# Reading a nanobody interface with a bacterial DUF4325 protein

The target was a bacterial DUF4325 domain-containing protein: MKIVIKDTFSKDYITREAGEKLRNMIIQSNEVLTIDFSNTKIASTSFFDEAFAKLSDEKIQKKWKDFICIININELDKKLLIQITKNRNVDLF

The starting binder was a nanobody (VHH) of 116 residues: EVQLQASGGGLVQAGGSLRLSCAASRSLSSIKFMGWYRQAPGKQRELVASIFSSGKTFYPDSVKGRFAISRDNAENTVYLQMNSLKPEDTAVYYCNTITRSVREFWGQGTQVTVSS

Here is the predicted structure of the unmutated complex.
Amino acid sequence: MKIVIKDTFSKDYITREAGEKLRNMIIQSNEVLTIDFSNTKIASTSFFDEAFAKLSDEKIQKKWKDFICIININELDKKLLIQITKNRNVDLF
Amino acid sequence: EVQLQASGGGLVQAGGSLRLSCAASRSLSSIKFMGWYRQAPGKQRELVASIFSSGKTFYPDSVKGRFAISRDNAENTVYLQMNSLKPEDTAVYYCNTITRSVREFWGQGTQVTVSS
């Protein structure tokens, strides 16, 4: 399944609400997810924390890097995402 | 850049088998994900097999138990073994990769036709 961030969230893709919605889509999926950051500039600790770092709070027994494929994320946002998720032991890469 | 060369398609009778190959232009160690997708006329492209660098595999229920993905790191090639083929498996099959640098690349399709 592919989730295109800009198509799914339009202009609201940097909010905590968008992050929570994305996290719920991840948790509810029974298939490999490709998450496409094309044409986005997130630069938001709030969004990445809600969407991905908080996966550490879920009781689901999953290795997220074997389930989530992130594509087309710019280098600055990738670094930010890695930093935010590292502190919670969430590995997406 | 990663170039993917898909091959092994053809015509096969129902109940038969085929093995598809997807050769990558660089080491599989630089690759996070390899996938096989298919698209029948008038239908959306669907994932039918995938393998992560960890060795973890995924199959949708429509092919589970009939399809098997594997890789050969020495040949930089990923295979799709398709057994017990059905007419509904008729499609163009595409291989796909996502690199560790989070880029997506696609191969050209190879036609699989299953006759009844």

The site consisted mostly of strands and loops. The target offered nonpolar surface at Val32, Phe67, Cys69, Ile70, Ile71, Ile73 and Phe93, along with charges at Lys2, Lys65, Asp66 and Lys78. Of the nanobody's three binding loops, CDR1 lay near target Ile68 and Cys69, CDR2 covered target Val32 and Asp66, and CDR3 ran along target Cys69 to Ile73.

Every structure and outcome here comes from computational prediction, with nothing measured. Residues are numbered sequentially along each chain, without an antibody numbering scheme. All swaps were in the nanobody, and each mutant was made from and compared with the best design so far, called the template.

## 1. Phe52→Lys and Glu104→Leu

Swapping Phe52→Lys and Glu104→Leu gave a far poorer predicted binder. In the template, Phe52 of CDR2 rested against target Val32, Lys65, Asp66, Phe67 and Cys69, while Glu104 of CDR3 formed a salt bridge with target Lys2 and touched Ile71. The mutant could not be placed reliably on the target. Replacing a broad ring with a charged chain and removing a charge pair were both plausible costs.

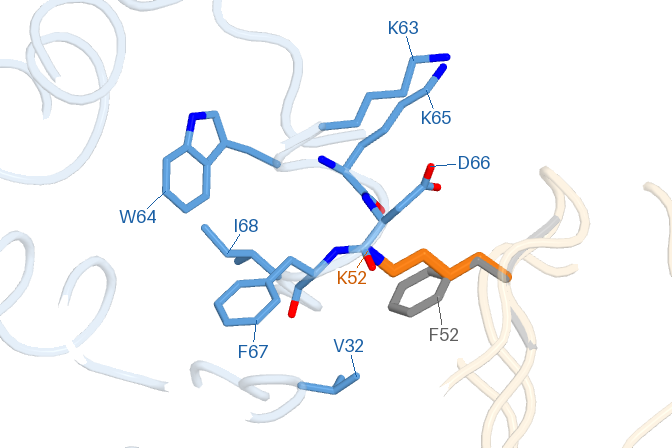
Phe52→Lys laid onto the template's pose, with the old side chain gray, the new one orange, and target residues including Val32, Asp66 and Phe67 blue. Here and below, any dashes link polar atoms that lie close in one sampled model; the text counts only contacts that most of the models share.

## 2. Ser54→Trp, Ile98→Leu and Ser101→Leu

The predicted effect of Ser54→Trp, Ile98→Leu and Ser101→Leu was strongly negative. Ser54 in CDR2 had hydrogen-bonded to target Asp66. In CDR3, Ile98 had lain against target Cys69 and Ile71, and Ser101 had only grazed target Lys78. No dependable complex emerged. Bulky tryptophan may not have fitted in place of a small hydroxyl, though either leucine could also have contributed.

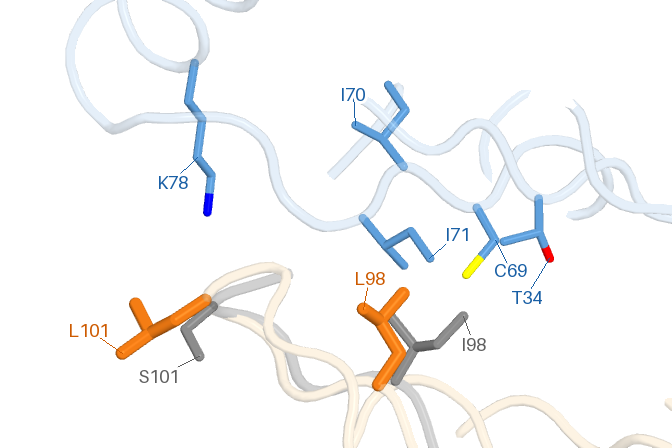
Ile98→Leu and Ser101→Leu near target Cys69, Ile71 and Lys78.

## 3. Val102→Phe

Val102→Phe had an essentially neutral predicted effect, so the template was kept. Val102 in CDR3 nestled against target Ile70, Ile73 and Phe93, and its backbone hydrogen-bonded to that of target Asn72. Phenylalanine preserved all this and also reached target Lys78. There was apparently room for a larger side chain, but little reward for it.

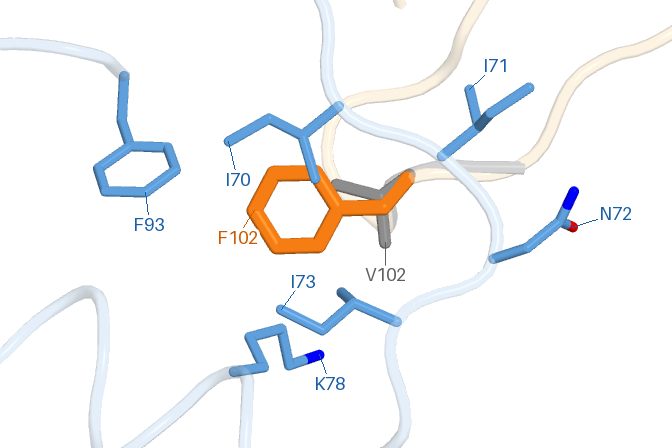
Val102→Phe among target Ile70, Asn72, Ile73, Lys78 and Phe93.

## 4. Phe52→Ser and Val102→Ile

With Phe52→Ser and Val102→Ile, the mutant was a much poorer predicted binder. Its position on the target was uncertain. Serine could hardly cover the surface that the ring had occupied around target Val32 and Phe67. Since binder position 102 had just tolerated phenylalanine, the modest enlargement to isoleucine seemed the less likely cause.

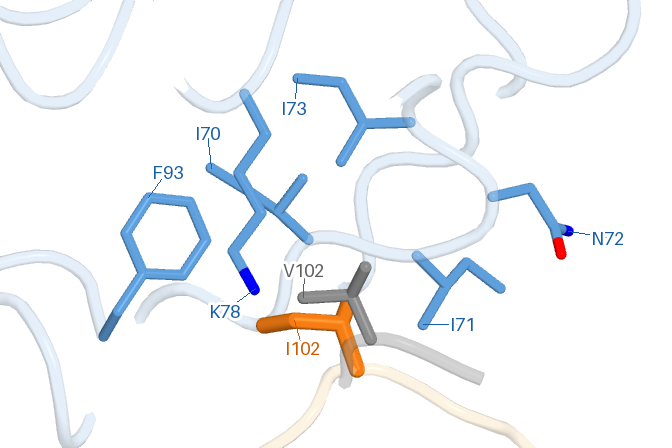
Val102→Ile beside target Ile70, Asn72, Ile73 and Phe93.

## 5. Ser50→Tyr, Ser54→Arg and Val102→Ala

Together, Ser50→Tyr, Ser54→Arg and Val102→Ala had a large negative predicted effect. Ser50 in CDR2 had only brushed target Val32, and Ser54 had bonded to target Asp66. Enlarging both may have crowded that patch, even though arginine can pair with aspartate, while alanine offered less surface to target Ile70 and Ile73. With no trustworthy model of the complex, these possibilities stayed open.

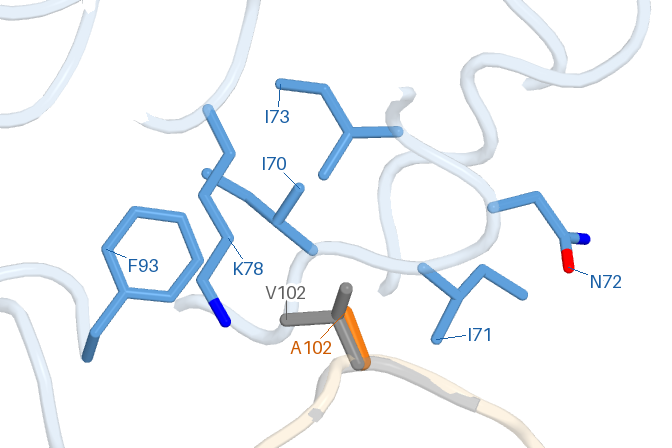
Val102→Ala with target Ile70, Asn72, Ile73 and Phe93.

## 6. Phe58→Tyr

Phe58→Tyr produced a better predicted binder, which became the template. The CDR2 phenylalanine had leaned on target Glu31 and Val32. Tyrosine lay against target Val32, Asp66 and Phe67 and hydrogen-bonded to the backbone of Asp66. In CDR1, Lys32 also gained a hydrogen bond to the backbone of target Lys65 and contact with Cys69. Tyrosine probably suited this spot because it kept the ring while adding a hydroxyl within reach of the target's backbone.

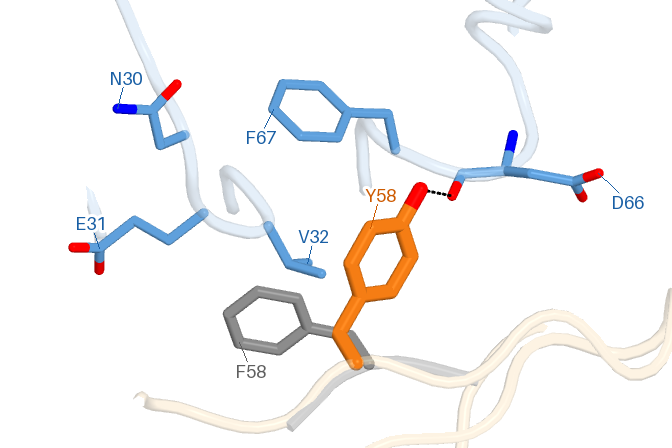
Phe58→Tyr next to target Glu31, Val32, Asp66 and Phe67.

## 7. Phe33→Met, Ser54→Ala and Tyr58→Asn

The mutant carrying Phe33→Met, Ser54→Ala and Tyr58→Asn was a far poorer predicted binder. Met33 in CDR1 still met target Cys69, as phenylalanine had. Ala54, lacking a hydroxyl, lost the hydrogen bond to target Asp66. Asn58 stayed on target Val32 but gave up tyrosine's contacts with Asp66 and Phe67. The losses clustered around target Asp66, suggesting that this loop mattered, although no swap was isolated.

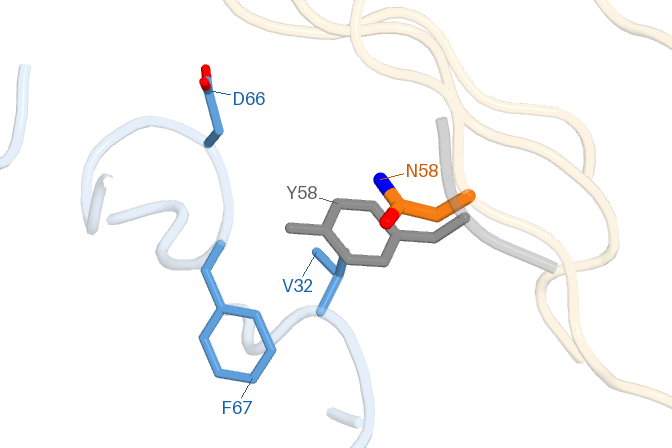
Tyr58→Asn beside target Val32, Asp66 and Phe67.

## 8. Phe52→Gln

For Phe52→Gln alone, the predicted effect was sharply negative. The ring had spanned target Val32, Lys65, Asp66, Phe67 and Cys69, and without it no convincing bound arrangement was found. Flexible, polar glutamine presumably could not replace a flat hydrophobic face. The same reasoning fitted the earlier mutants with lysine or serine here.

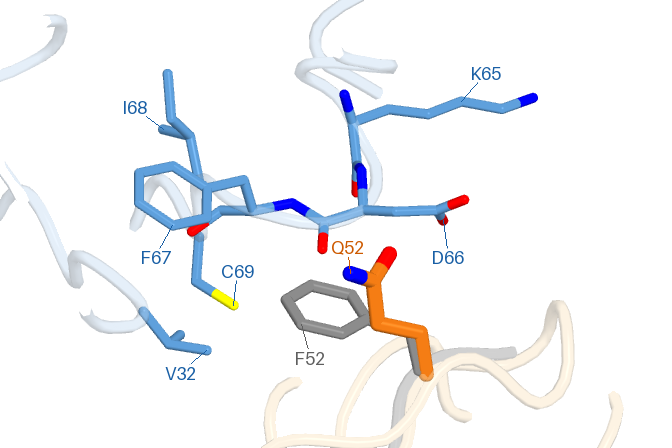
Phe52→Gln laid onto the template's pose, near target Val32, Lys65, Asp66, Phe67 and Cys69.

## 9. Lys56→Asp, Ile98→Val and Arg100→Leu

Combining Lys56→Asp, Ile98→Val and Arg100→Leu made a much poorer predicted binder. Lys56 in CDR2 had rested on target Asp66, so aspartate there may have brought like charges together. Valine shortened the side chain facing target Cys69 and Ile71, while Arg100 in CDR3 had only skimmed target Lys78 in this template. The mutant's placement was too uncertain to reveal its own contacts.

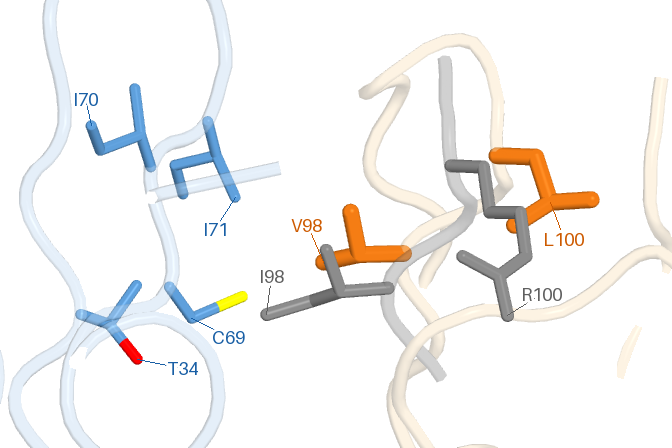
Ile98→Val and Arg100→Leu with target Thr34, Cys69, Ile70 and Ile71.

## 10. Ile98→Leu, Arg100→His and Glu104→Asp

The CDR3 swaps Ile98→Leu, Arg100→His and Glu104→Asp had a strongly negative predicted effect. No reliable complex was obtained, although the changes looked chemically mild. Leucine branches differently from isoleucine and may have fitted target Cys69 and Ile71 less well. Aspartate keeps glutamate's charge but may have fallen short of target Lys2. Histidine replaced a residue with only a light touch on target Lys78.

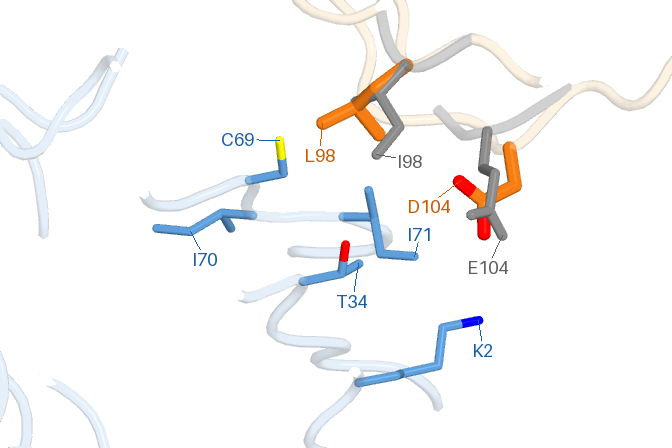
Ile98→Leu and Glu104→Asp laid onto the template's pose, near target Lys2, Cys69 and Ile71.

## 11. Ser54→Gly, Tyr58→Gly and Ser101→Asn

Ser54→Gly, Tyr58→Gly and Ser101→Asn yielded a far poorer predicted binder. Neither glycine kept a lasting contact, so the hydrogen bonds to target Asp66 and the ring's contacts with Val32 and Phe67 disappeared. Asn101 grazed target Lys78 as serine had, and binder Val102 gained contact with that lysine. The missing CDR2 side chains, perhaps with added loop flexibility, were the likeliest explanation.

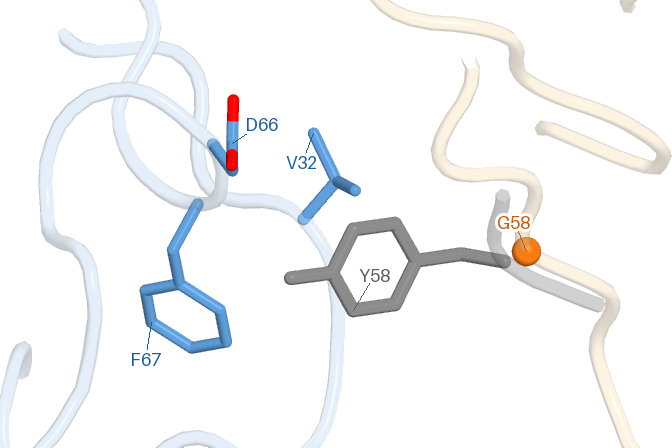
Tyr58→Gly near target Val32, Asp66 and Phe67.

## 12. Ser30→Ile, Thr57→Lys and Val102→Ala

The predicted effect of Ser30→Ile, Thr57→Lys and Val102→Ala was positive, and all three entered the template. Neither position 30 in CDR1 nor position 57 in CDR2 touched the target consistently, before or after. Ala102 lost valine's contacts with target Ile70 and Ile73, but still met Phe93 and kept the backbone hydrogen bond with Asn72. These contacts did not explain the gain. The result did suggest that mutant 5, which shared the alanine, had suffered mainly from its CDR2 swaps.

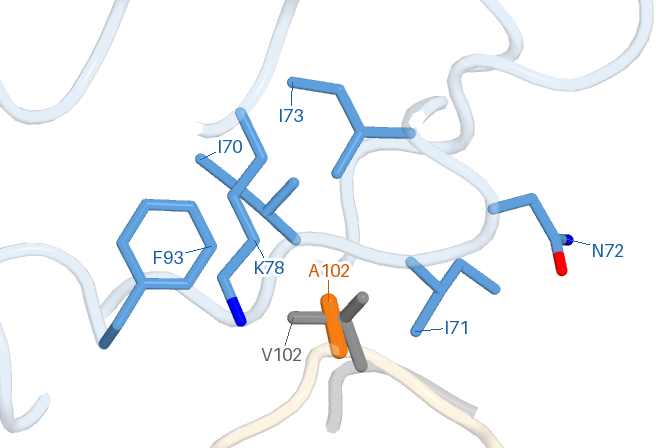
Val102→Ala among target Ile70, Ile71, Asn72, Ile73 and Phe93.

## 13. Met34→His

Met34→His left the predicted binding about the same, and the template stayed as it was. Neither side chain at this CDR1 position made steady contact with the target. Neighbouring binder Phe33 gained contact with target Val32, without a clear benefit.

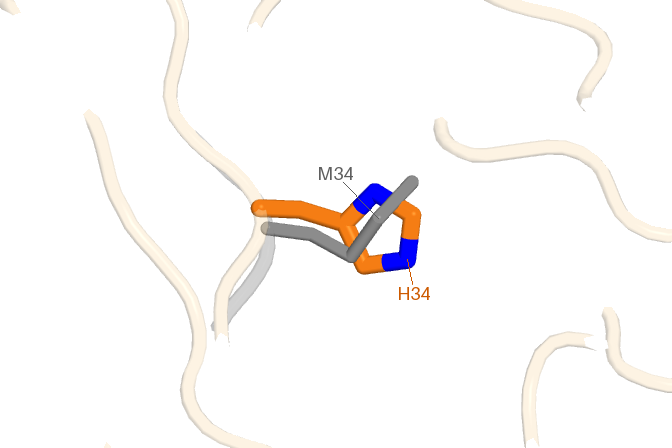
Met34→His, with no target residue close enough to be drawn.

## 14. Ser54→Gly, Ile98→Gly and Ala102→Ile

Introducing Ser54→Gly, Ile98→Gly and Ala102→Ile gave a much poorer predicted binder. It had no well-defined position on the target. The glycines removed the hydroxyl that bonded to target Asp66 and the hydrophobic side chain covering target Cys69 and Ile71. Those losses seemed more serious than enlarging binder position 102, though isoleucine was never tested there alone.

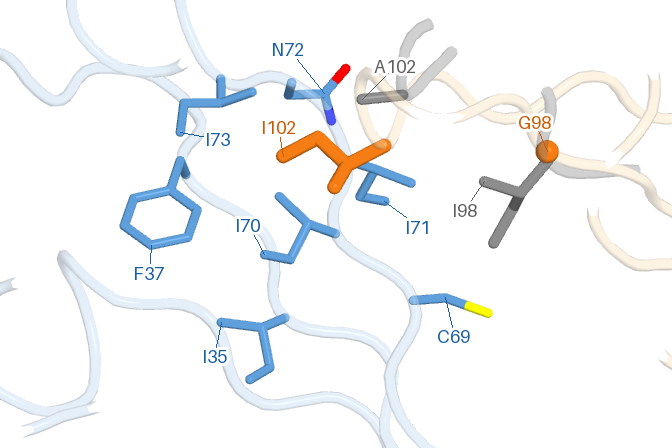
Ala102→Ile and Ile98→Gly laid onto the template's pose, along target Cys69 to Ile73.

## 15. Ile30→Ser and Met34→His

Pairing Ile30→Ser with Met34→His made a better predicted binder, and both swaps were carried forward. Neither CDR1 position engaged the target before or after, but binder Phe33 gained contact with target Val32, and binder Ala102 with target Ile71. This mutant differed from mutant 13 only by the restored Ser30, so serine appeared preferable to isoleucine, at least alongside His34. The benefit was presumably indirect, perhaps through the shape of the loop.

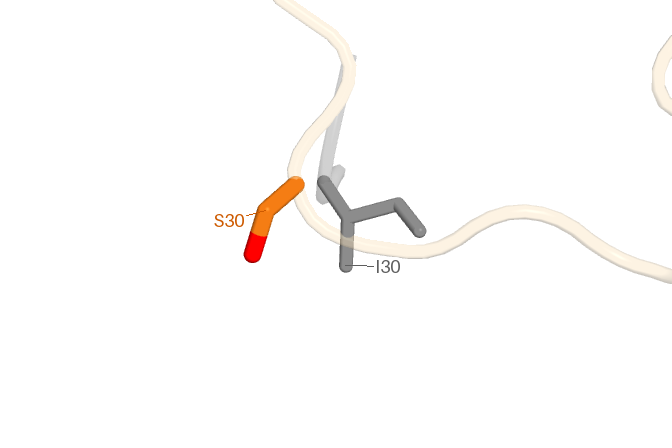
Ile30→Ser, with no target residue near enough to appear.

## 16. Glu104→Arg

Glu104→Arg had a large negative predicted effect. Glutamate had paired with target Lys2 and lain against Ile71. In the mutant the nanobody sat differently, with Arg104 forming a salt bridge to target Glu58 while close to the like charge of target Arg23. Reversing the charge probably turned attraction to target Lys2 into repulsion, and the new pairing did not compensate.

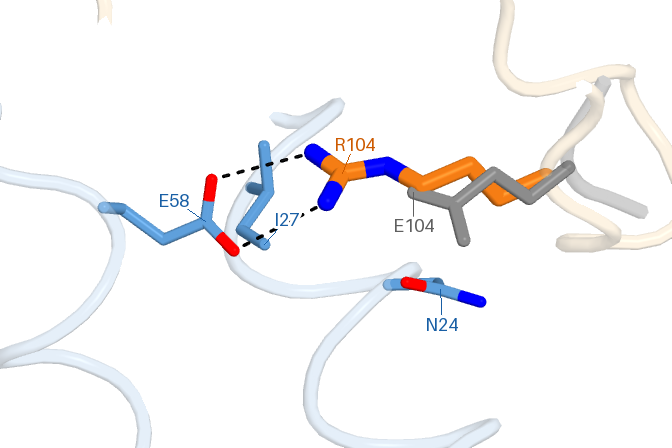
Glu104→Arg with the template laid onto the mutant's pose, near target Asn24, Ile27 and Glu58.

## 17. Phe33→Leu and Phe52→Tyr

With Phe33→Leu and Phe52→Tyr, the nanobody was a far poorer predicted binder. Both phenylalanines had pressed on target Val32 and Cys69, and the mutant could not be positioned with any certainty. The added hydroxyl that helped at binder position 58 may have lacked room or a partner at position 52. Losing the ring at binder position 33 could also have been responsible.

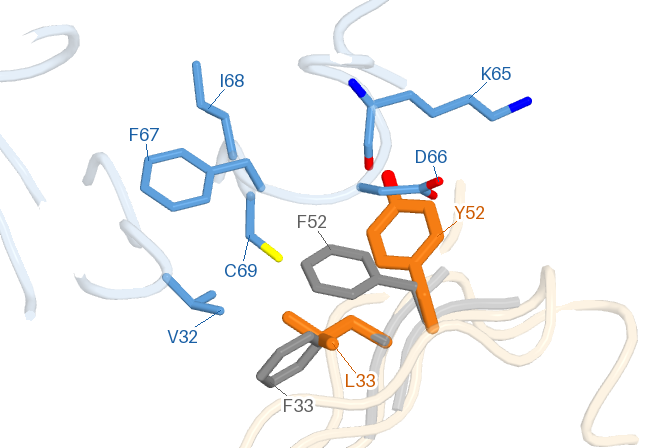
Phe52→Tyr and Phe33→Leu laid onto the template's pose, near target Val32, Asp66, Phe67 and Cys69.

## The final design

The best design overall was mutant 15: EVQLQASGGGLVQAGGSLRLSCAASRSLSSIKFHGWYRQAPGKQRELVASIFSSGKKYYPDSVKGRFAISRDNAENTVYLQMNSLKPEDTAVYYCNTITRSAREFWGQGTQVTVSS

It differed from the start by Met34→His, Thr57→Lys, Phe58→Tyr and Val102→Ala. It was a far better predicted binder than the starting nanobody, and its interface was modelled with confidence. In this model Tyr58 touched only target Val32, so its earlier hydrogen bond was not a constant feature. Binder Arg100 hydrogen-bonded through its backbone to target Lys78, and also lay against target Phe93 and bonded to that residue's backbone.

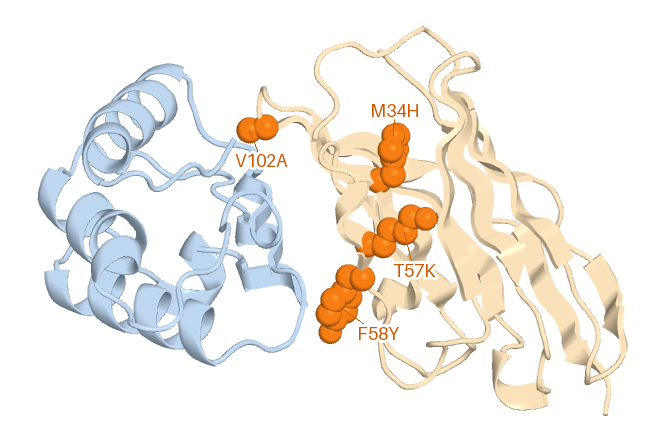
The whole final complex, with the target pale blue, the binder pale orange, and side chains that differ from the start as orange spheres.

## What this target wants from a binder

The predictions favored a hydrophobic centre, with binder Phe33 and Phe52 over target Val32 and Cys69, and binder Ile98 over target Cys69 and Ile71. Beside it, they favored an acidic Glu104 opposite target Lys2. Single swaps supported Phe52 and Glu104 directly, whereas Phe33 and Ile98 were only changed alongside other residues.

Around target Asp66, the favored binder carried a small hydroxyl at Ser54, a positive charge at Lys56 and a tyrosine at position 58, though only the tyrosine was tested alone. Binder Lys32, never swapped, bonded to the backbone of target Lys65, Ile68 and Leu92. Binder position 102 accepted alanine, valine or phenylalanine, each keeping the backbone hydrogen bond with target Asn72.

The predictions disfavored polar replacements for binder Phe52 and a positive charge in place of Glu104. They also went against every combination that removed the Tyr58 ring, replaced Ser54, or reshaped Ile98, even to a close relative such as leucine or valine.